# Reading side-chain substitutions in a nanobody designed against HypA

The target is the hydrogenase maturation factor HypA from Pseudomonadota.

Target sequence: MHELSVARALLRQVERVARTHGVDAASGVVRRVNLRIGALSGIEPDLLARAFPEVARGSLAQGAVLSIEVVPVRVRCDDCGAESAVAANHLVCPVCASAHTHLVAGDELLLVSLDLEKANDV

Starting nanobody, numbered sequentially along the chain: DVQLVESGGGLVQAGGSLRVSCAASGRTDSINAMGWFRQAPGKEREFVAAIDWLLDSTYYADSVKGRFTISRDSAKNTVYLQMNSLKPEDTAVYYCAAITTFIIGGYRRESLYDYWGQGTQVTVSS

Here is the predicted structure of the unmutated complex.
């Protein structure tokens, strides 16, 4: 359910970006959608990859490949200042063992880029 | 080229309510989320609330959950923060901020916000 809503929002953005670059059904296709998904985002990459083709059916992005990089959680320690990759279920500074940390990455989904194929670029 | 202007700050008694507003202008079609942050004297700026345009979801800091409500008026590109049951520790400069990159989640991190307002002072007296 959540991934279906994410897939719909993603498709809307993909179509907007493609059209800004002159790509529509008569002039090209979206080949690849490049994503980064944080381990703490709450978005399951496999579920999103299954949902996106369904919402993209009949669109400019039909048949597009979802390329997903799963990225680690990173924190900054408030006590020692270190920035570290940590386990999603253990947000503790690995340098000084402080639990006083805050996230600096890994709780988001980001659209990195699209790979487009225009009729003129063949 | 998004401009954000906060308004509605002021002095209010503890237990009272206040609504602050943030009006966006310029390239507002590029906005994917907006949020509120606050900074009390001598403290780091902290996340308060966010609303995304992508999923129409709202997000709150634990310290304000149940007392503050973020909302938007889609026709006006304006975001509101309704602050109820105000406490002296809510005293701060409140900043509006916007995200123009396609991002879902992470709205607690101020580094994701591309544009910032100048801030509006909220003072809660005991």
């Amino acid at each position: 359910m959540h991934e279906l809503s994410v897939a719909r929002a993603l498709l809307r953005q993909v179509e907007r970006v493609a059209r800004t670059h002159g790509v529509d059904a008569a002039s090209g296709v979206v080949r690849r959608v490049n994503l980064r998904i944080g381990a703490l985002s709450g978005i399951e990459p496999d579920l999103l990859a299954r949902a996106f083709p369904e919402v993209a059916r009949g669109s400019l992005a039909q048949g597009a490949v979802l390329s997903i990089e799963v990225v680690p959680v990173r924190v900054r320690c408030d006590d020692c200042g270190a920035e570290s990759a940590v386990a999603a279920n253990h947000l503790v500074c690995p340098v000084c063992a402080s639990a006083h940390t805050h996230l600096v990455a890994g709780d988001e989904l980001l659209l990195v880029s699209l790979d487009l194929e225009k009729a003129n670029d063949v | 080229d998004v401009q954000l202007v906060e308004s509605g700050g002021g002095l209010v008694q503890a237990g009272g309510s206040l609504r602050v507003s943030c009006a966006a202008s310029g390239r507002t079609d590029s906005i994917n989320a907006m949020g509120w942050f606050r900074q009390a004297p001598g403290k780091e700026r902290e996340f308060v609330a966010a609303i995304d345009w992508l999923l129409d979801s709202t997000y709150y800091a634990d310290s304000v959950k149940g007392r503050f409500t973020i909302s938007r008026d889609s026709a006006k590109n304006t975001v509101y923060l309704q602050m109820n049951s105000l406490k002296p520790e809510d005293t701060a400069v409140y900043y509006c901020a916007a995200i123009t990159t396609f991002i879902i989640g992470g709205y607690r991190r101020e580094s994701l916000y591309d544009y910032w307002g100048q801030g509006t002072q909220v003072t809660v007296s005991s």

Every structure and binding outcome here is a computed prediction, not a measurement.

## 1. L55N, F102G and G105D

The starting nanobody is our first reference. Its L55, in CDR2, rests on target S5 and V6. In CDR3, G105 grazes target D107 and E108, while F102 lies against target A9, L10, Q13, L109 and L111, hydrogen-bonding backbone to backbone with L111.

Together, L55N, F102G and G105D appear highly detrimental to predicted binding, so the reference stays. No reliable pose emerges. Lost hydrophobic packing is a plausible cause, though no single substitution can be blamed.

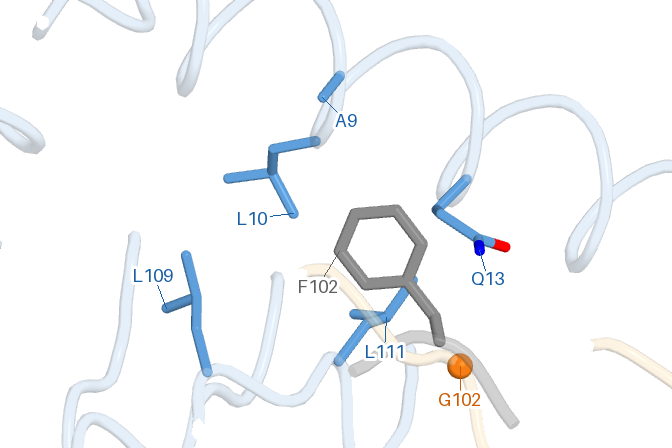
F102G beside target A9, L10, Q13, L109 and L111, with the old side chain gray, the new residue orange and the target blue. In every panel, a dashed line is a polar contact in that particular model; only those that persist from model to model count as bonds in the text.

## 2. R109Y

Binder R109, in CDR3, forms salt bridges with target D107 and E108, and both touches target V104 and hydrogen-bonds to its backbone. The R109Y variant is dropped: it is predicted to bind far worse.

Tyrosine lies along target L103, V104 and A105, hydrogen-bonding to D107 and the A105 backbone. These contacts probably cannot replace charge pairing, and binder L55, I103 and G106 lose contacts too.

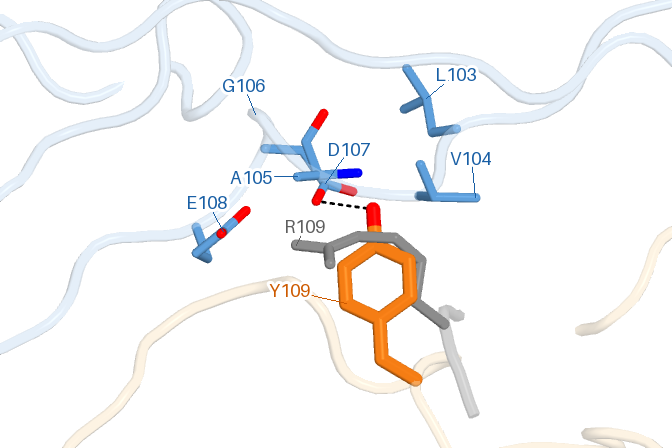
R109Y beside target L103 through E108.

## 3. I104V

Binder I104, in CDR3, touches target V6 and shares a backbone hydrogen bond with target L109. Introduce I104V and you get a decline in predicted binding, so isoleucine stays.

Valine keeps the backbone bond but meets target I43 instead of V6, which binder L55 also lets go. Being a carbon smaller, valine may fill this space less well.

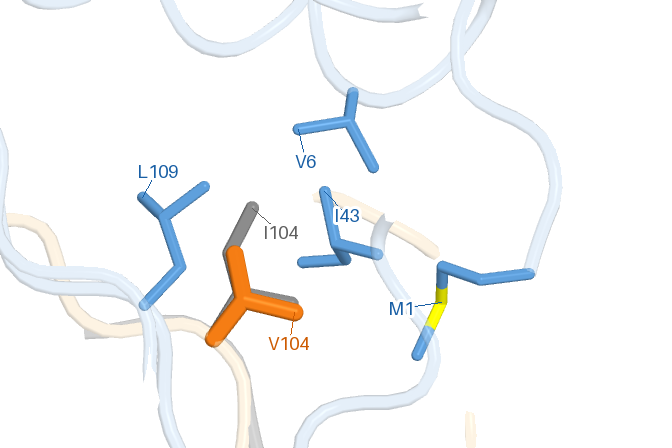
I104V among target V6, I43 and L109.

## 4. R109K

This substitution preserves the binder's positive charge facing target D107 and E108. R109K appears detrimental to predicted binding and is set aside.

Lysine keeps the salt bridges but loses the packing and hydrogen bond with target V104. Charge alone therefore seems insufficient; arginine's broad guanidinium group can engage several partners at once.

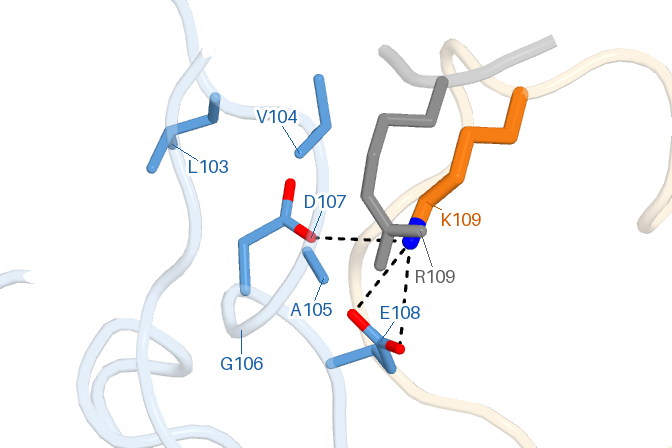
R109K near target V104, D107 and E108.

## 5. R108Y

Binder R108, in CDR3, has no lasting contact with the target. The R108Y variant is a keeper, predicted to bind better, and becomes the reference.

Tyrosine leans on target D107 and hydrogen-bonds to it. Putting an idle position to work apparently outweighs losing the backbone bond between binder G106 and that same aspartate.

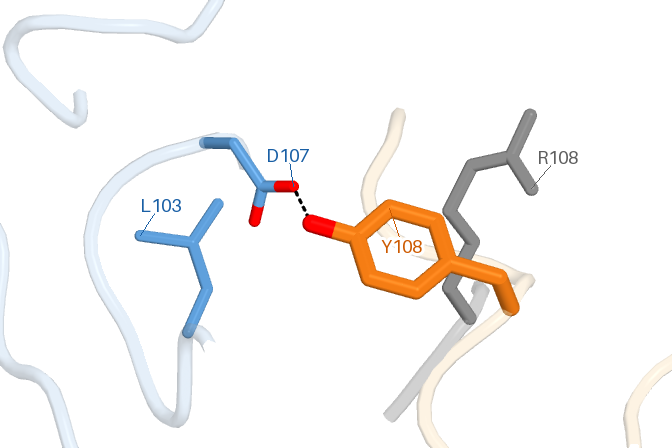
R108Y beside target L103 and D107.

## 6. L55F

Binder L55 sits against S5 and V6 on a target helix. Introduce L55F and modelled binding declines, so leucine remains.

The ring only brushes target S5, and hydrogen bonds disappear between binder N32 and target R16 and between the binder L54 backbone and target R12. The bulkier side chain may sit awkwardly against the helix.

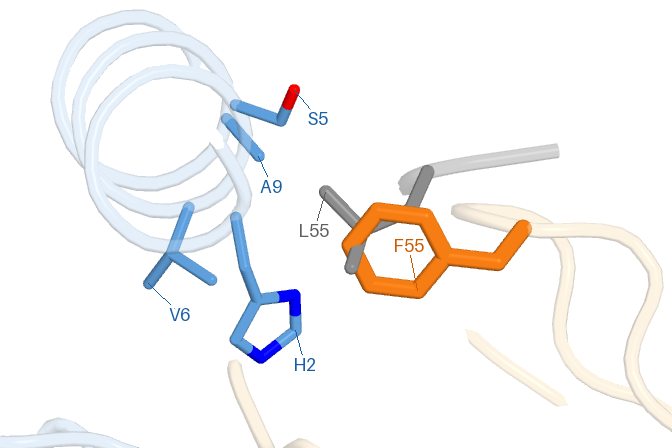
L55F beside target H2, S5, V6 and A9.

## 7. D52S, T100S and T101Q

Binder D52 in CDR2 and T100 and T101 in CDR3 all lack consistent target contacts. The combination of D52S, T100S and T101Q appears beneficial to predicted binding, and all three join R108Y in the reference.

Only Q101 gains a contact, against target L110. Its longer reach may help, but the serines could contribute indirectly, and the effects cannot be separated.

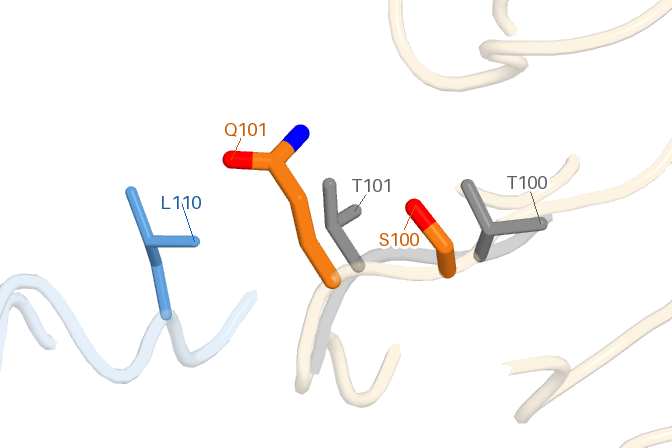
T101Q and T100S with target L110.

## 8. I103V, G106S and R109S

In CDR3, I103 contacts target E108 and L110, G106 skims target D107 and E108, and R109 pairs with those acids. The I103V, G106S, R109S variant is dropped, with weaker predicted binding.

Valine preserves the packing and S106 stays marginal, but S109 disengages. The missing salt bridges are the likeliest cause, though not an isolated one, and a new contact between binder L112 and target E108 does not compensate.

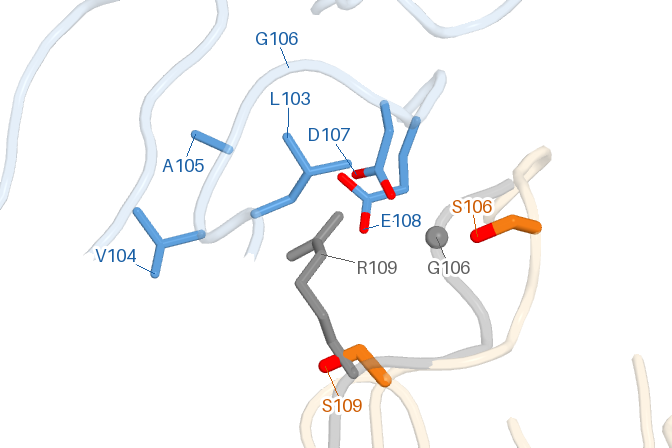
R109S and G106S beside target L103 through E108.

## 9. L55F

In the updated reference, binder L55 still rests on target S5 and V6. Introduce L55F here and you get a fall in predicted binding, so it is not kept.

This time the ring packs against target S5, V6 and A9, so the contacts do not explain the decline. Both tests suggest that leucine's shape suits the site better.

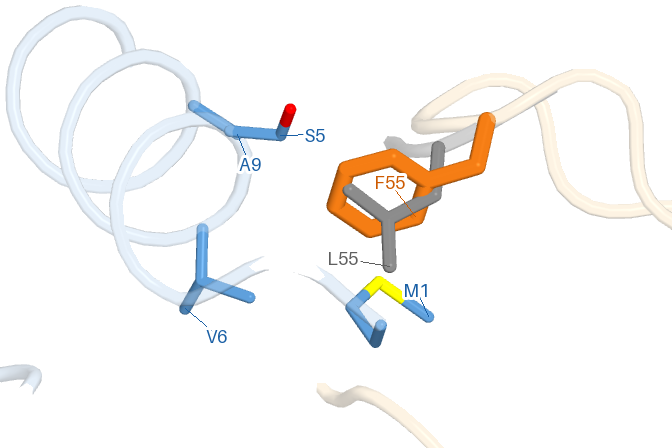
L55F with target M1, S5, V6 and A9.

## 10. I104N

Here a polar amide replaces the binder isoleucine that touches target V6. I104N appears strongly detrimental to modelled binding and is discarded.

The backbone bond to target L109 survives, but the V6 contact goes, as does binder I103's contact with target L110. Asparagine is probably too polar for these hydrophobic surroundings.

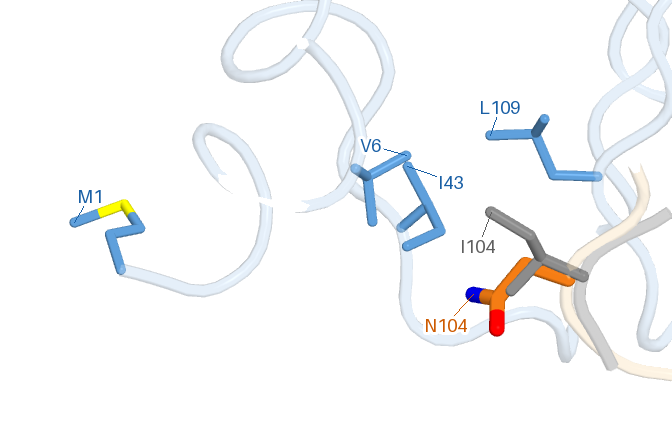
I104N among target V6, I43 and L109.

## 11. R109I

Binder R109 still engages target V104, D107 and E108. The R109I variant is one to drop, as it is expected to bind worse.

Isoleucine touches target V104 and A105, but its side chain offers neither salt bridges nor hydrogen bonds. Packing alone seems a poor answer to this acidic patch.

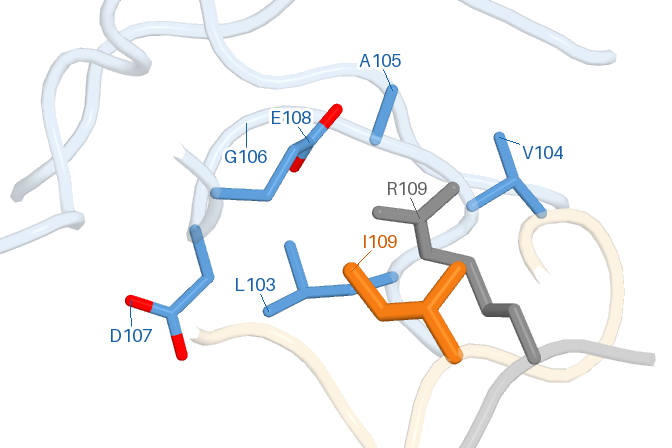
R109I near target V104, A105, D107 and E108.

## 12. D29Y, S30T and I104F

In CDR1, the D29 backbone hydrogen-bonds to target R16, which S30 scarcely reaches; binder I104 meets target V6. Introduce D29Y, S30T and I104F and predicted binding falls sharply, leaving the reference unchanged.

Binder Y29 and T30 only graze R16. F104 contacts target V6, I43 and L109, but binder Q101 leaves target L110 and binder R109 loses its bridge to D107. The ring may displace CDR3, although the CDR1 substitutions could also matter.

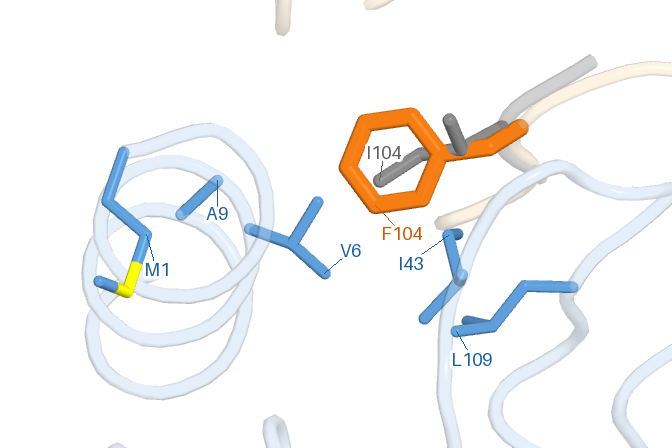
I104F among target V6, A9, I43 and L109.

## 13. I104K

This substitution puts a charge where binder I104 meets target V6. I104K appears severely detrimental to predicted binding and is rejected.

Lysine touches target I43 and hydrogen-bonds to the target S41 backbone. The pose shifts, and binder F102 loses target A9 and L10. Accommodating a charge here probably disturbs the neighboring hydrophobic fit.

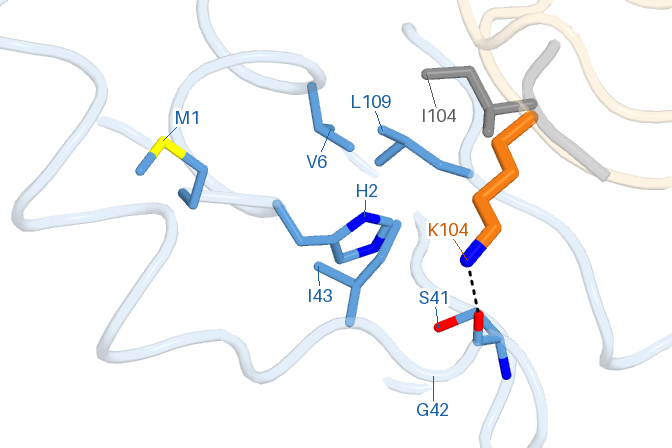
I104K near target V6, S41, I43 and L109.

## 14. L112F

Binder L112, in CDR3, makes no persistent target contact. The L112F variant is a keeper, with better predicted binding, and is the new reference.

The ring lies against target E108, and binder N32 gains a hydrogen bond to target Q13. Binder Q101, I103 and R109 lose packing with target L110, E108 and V104, respectively. The ring's broad face may make that trade worthwhile.

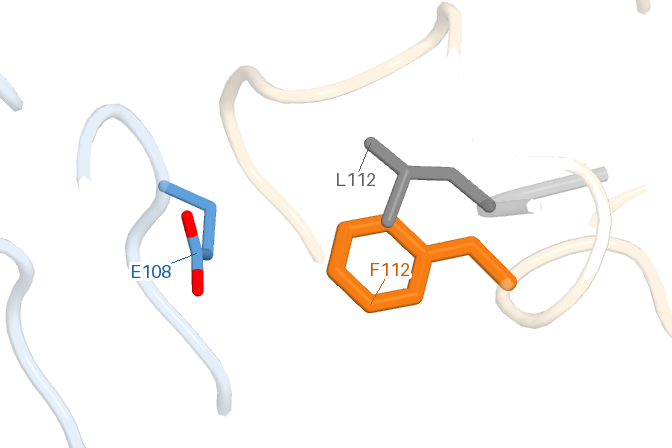
L112F beside target E108.

## 15. F102V, I104K and G105Y

Binder F102 and I104 span the target's helix and strand, while G105 lightly touches target D107 and E108. Introduce F102V, I104K and G105Y and you get a steep decline in predicted binding; none is retained.

There is no dependable pose to interpret. I104K was already damaging alone, so it probably contributes.

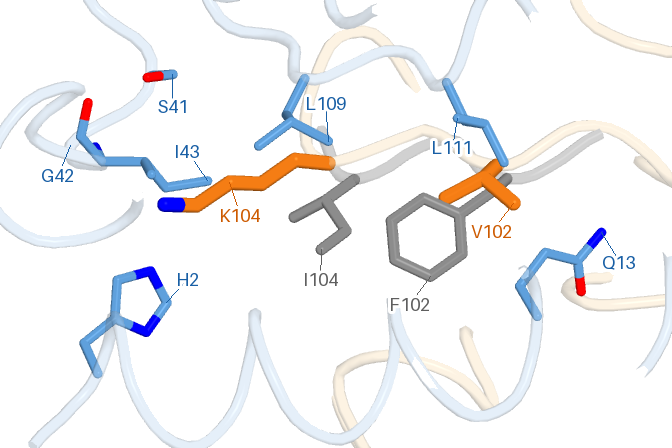
F102V and I104K, laid onto the reference pose, near target Q13, I43, L109 and L111.

## 16. F102T

Binder F102 reaches from target A9, L10 and Q13 on the helix to L109 and L111 on the strand. F102T appears very detrimental to computed binding, so phenylalanine stays.

Threonine keeps only Q13 and L111, including the backbone bond, and binder L55 and I104 also lose helix contacts. A small polar side chain seems unable to fill the ring's space.

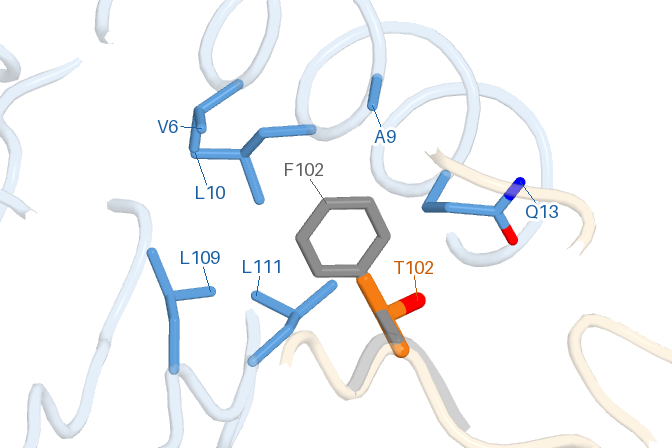
F102T among target A9, L10, Q13, L109 and L111.

## 17. F112K

Binder F112 rests on target E108. The F112K variant is dropped, being predicted to bind worse.

Lysine keeps that contact and adds a salt bridge, and packing grows elsewhere, though binder N32 loses its bond to target Q13. The contacts do not readily explain the result; perhaps the bridge fails to repay the cost of desolvating lysine.

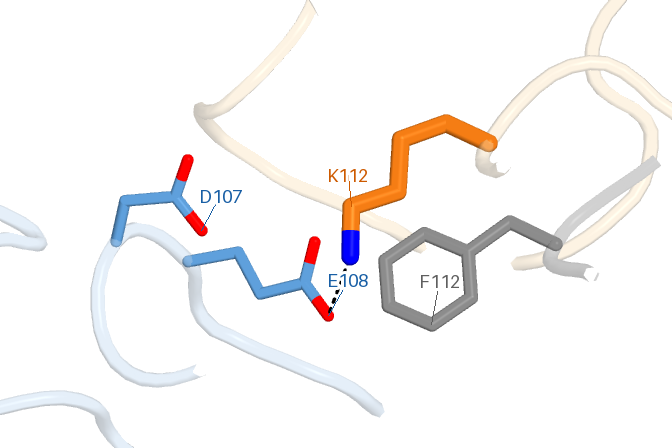
F112K beside target D107 and E108.

## 18. L55Q, F102L and F112Y

Binder L55 covers target S5 and V6, F102 spans helix and strand, and F112 meets target E108. Introduce L55Q, F102L and F112Y and modelled binding drops greatly, so the reference stands.

No trustworthy pose results. Each substitution shrinks a hydrophobic side chain or adds polarity, which may weaken packing, but their individual shares are unknown.

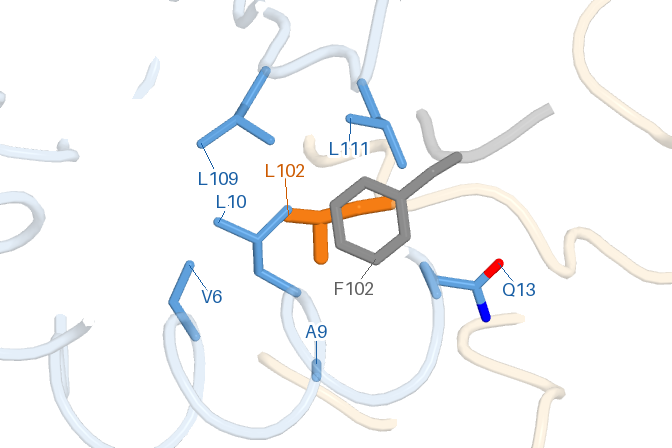
F102L with target A9, L10, Q13, L109 and L111.

## What HypA wants from a binder

The best design is variant 14, carrying D52S, T100S, T101Q, R108Y and L112F. Its interface is confidently modelled, and it is predicted to bind far better than the start.

Final sequence: DVQLVESGGGLVQAGGSLRVSCAASGRTDSINAMGWFRQAPGKEREFVAAISWLLDSTYYADSVKGRFTISRDSAKNTVYLQMNSLKPEDTAVYYCAAISQFIIGGYYRESFYDYWGQGTQVTVSS

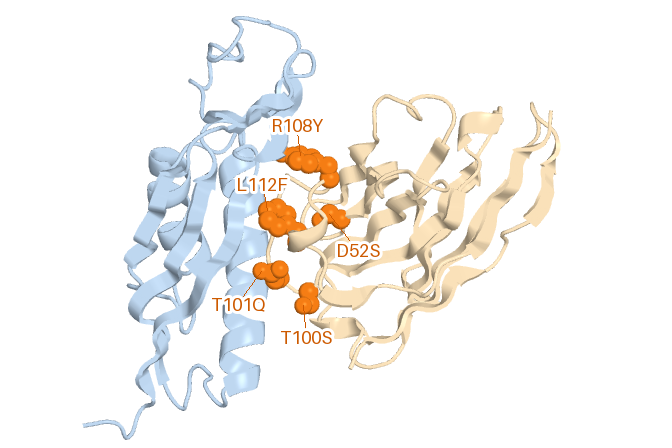
The final complex, with HypA pale blue, the nanobody pale orange and side chains that differ from the start as orange spheres.

The predictions favor a CDR3 that pairs its backbone with target L109 and L111 while presenting hydrophobic side chains to the helix: phenylalanine at binder position 102 and isoleucine at 104. Leucine at 55 extends that packing, and binder D29 and N32 add hydrogen bonds along the helix.

Around target D107 and E108, they favor arginine at binder position 109, tyrosine at 108 and phenylalanine at 112. Every predicted gain comes from positions that previously lacked a stable contact.

They disfavor a small polar residue at 102, a smaller, polar or charged one at 104, phenylalanine at 55, lysine at 112 and every tested replacement of R109. Extra contacts, even a salt bridge, do not guarantee better predicted binding.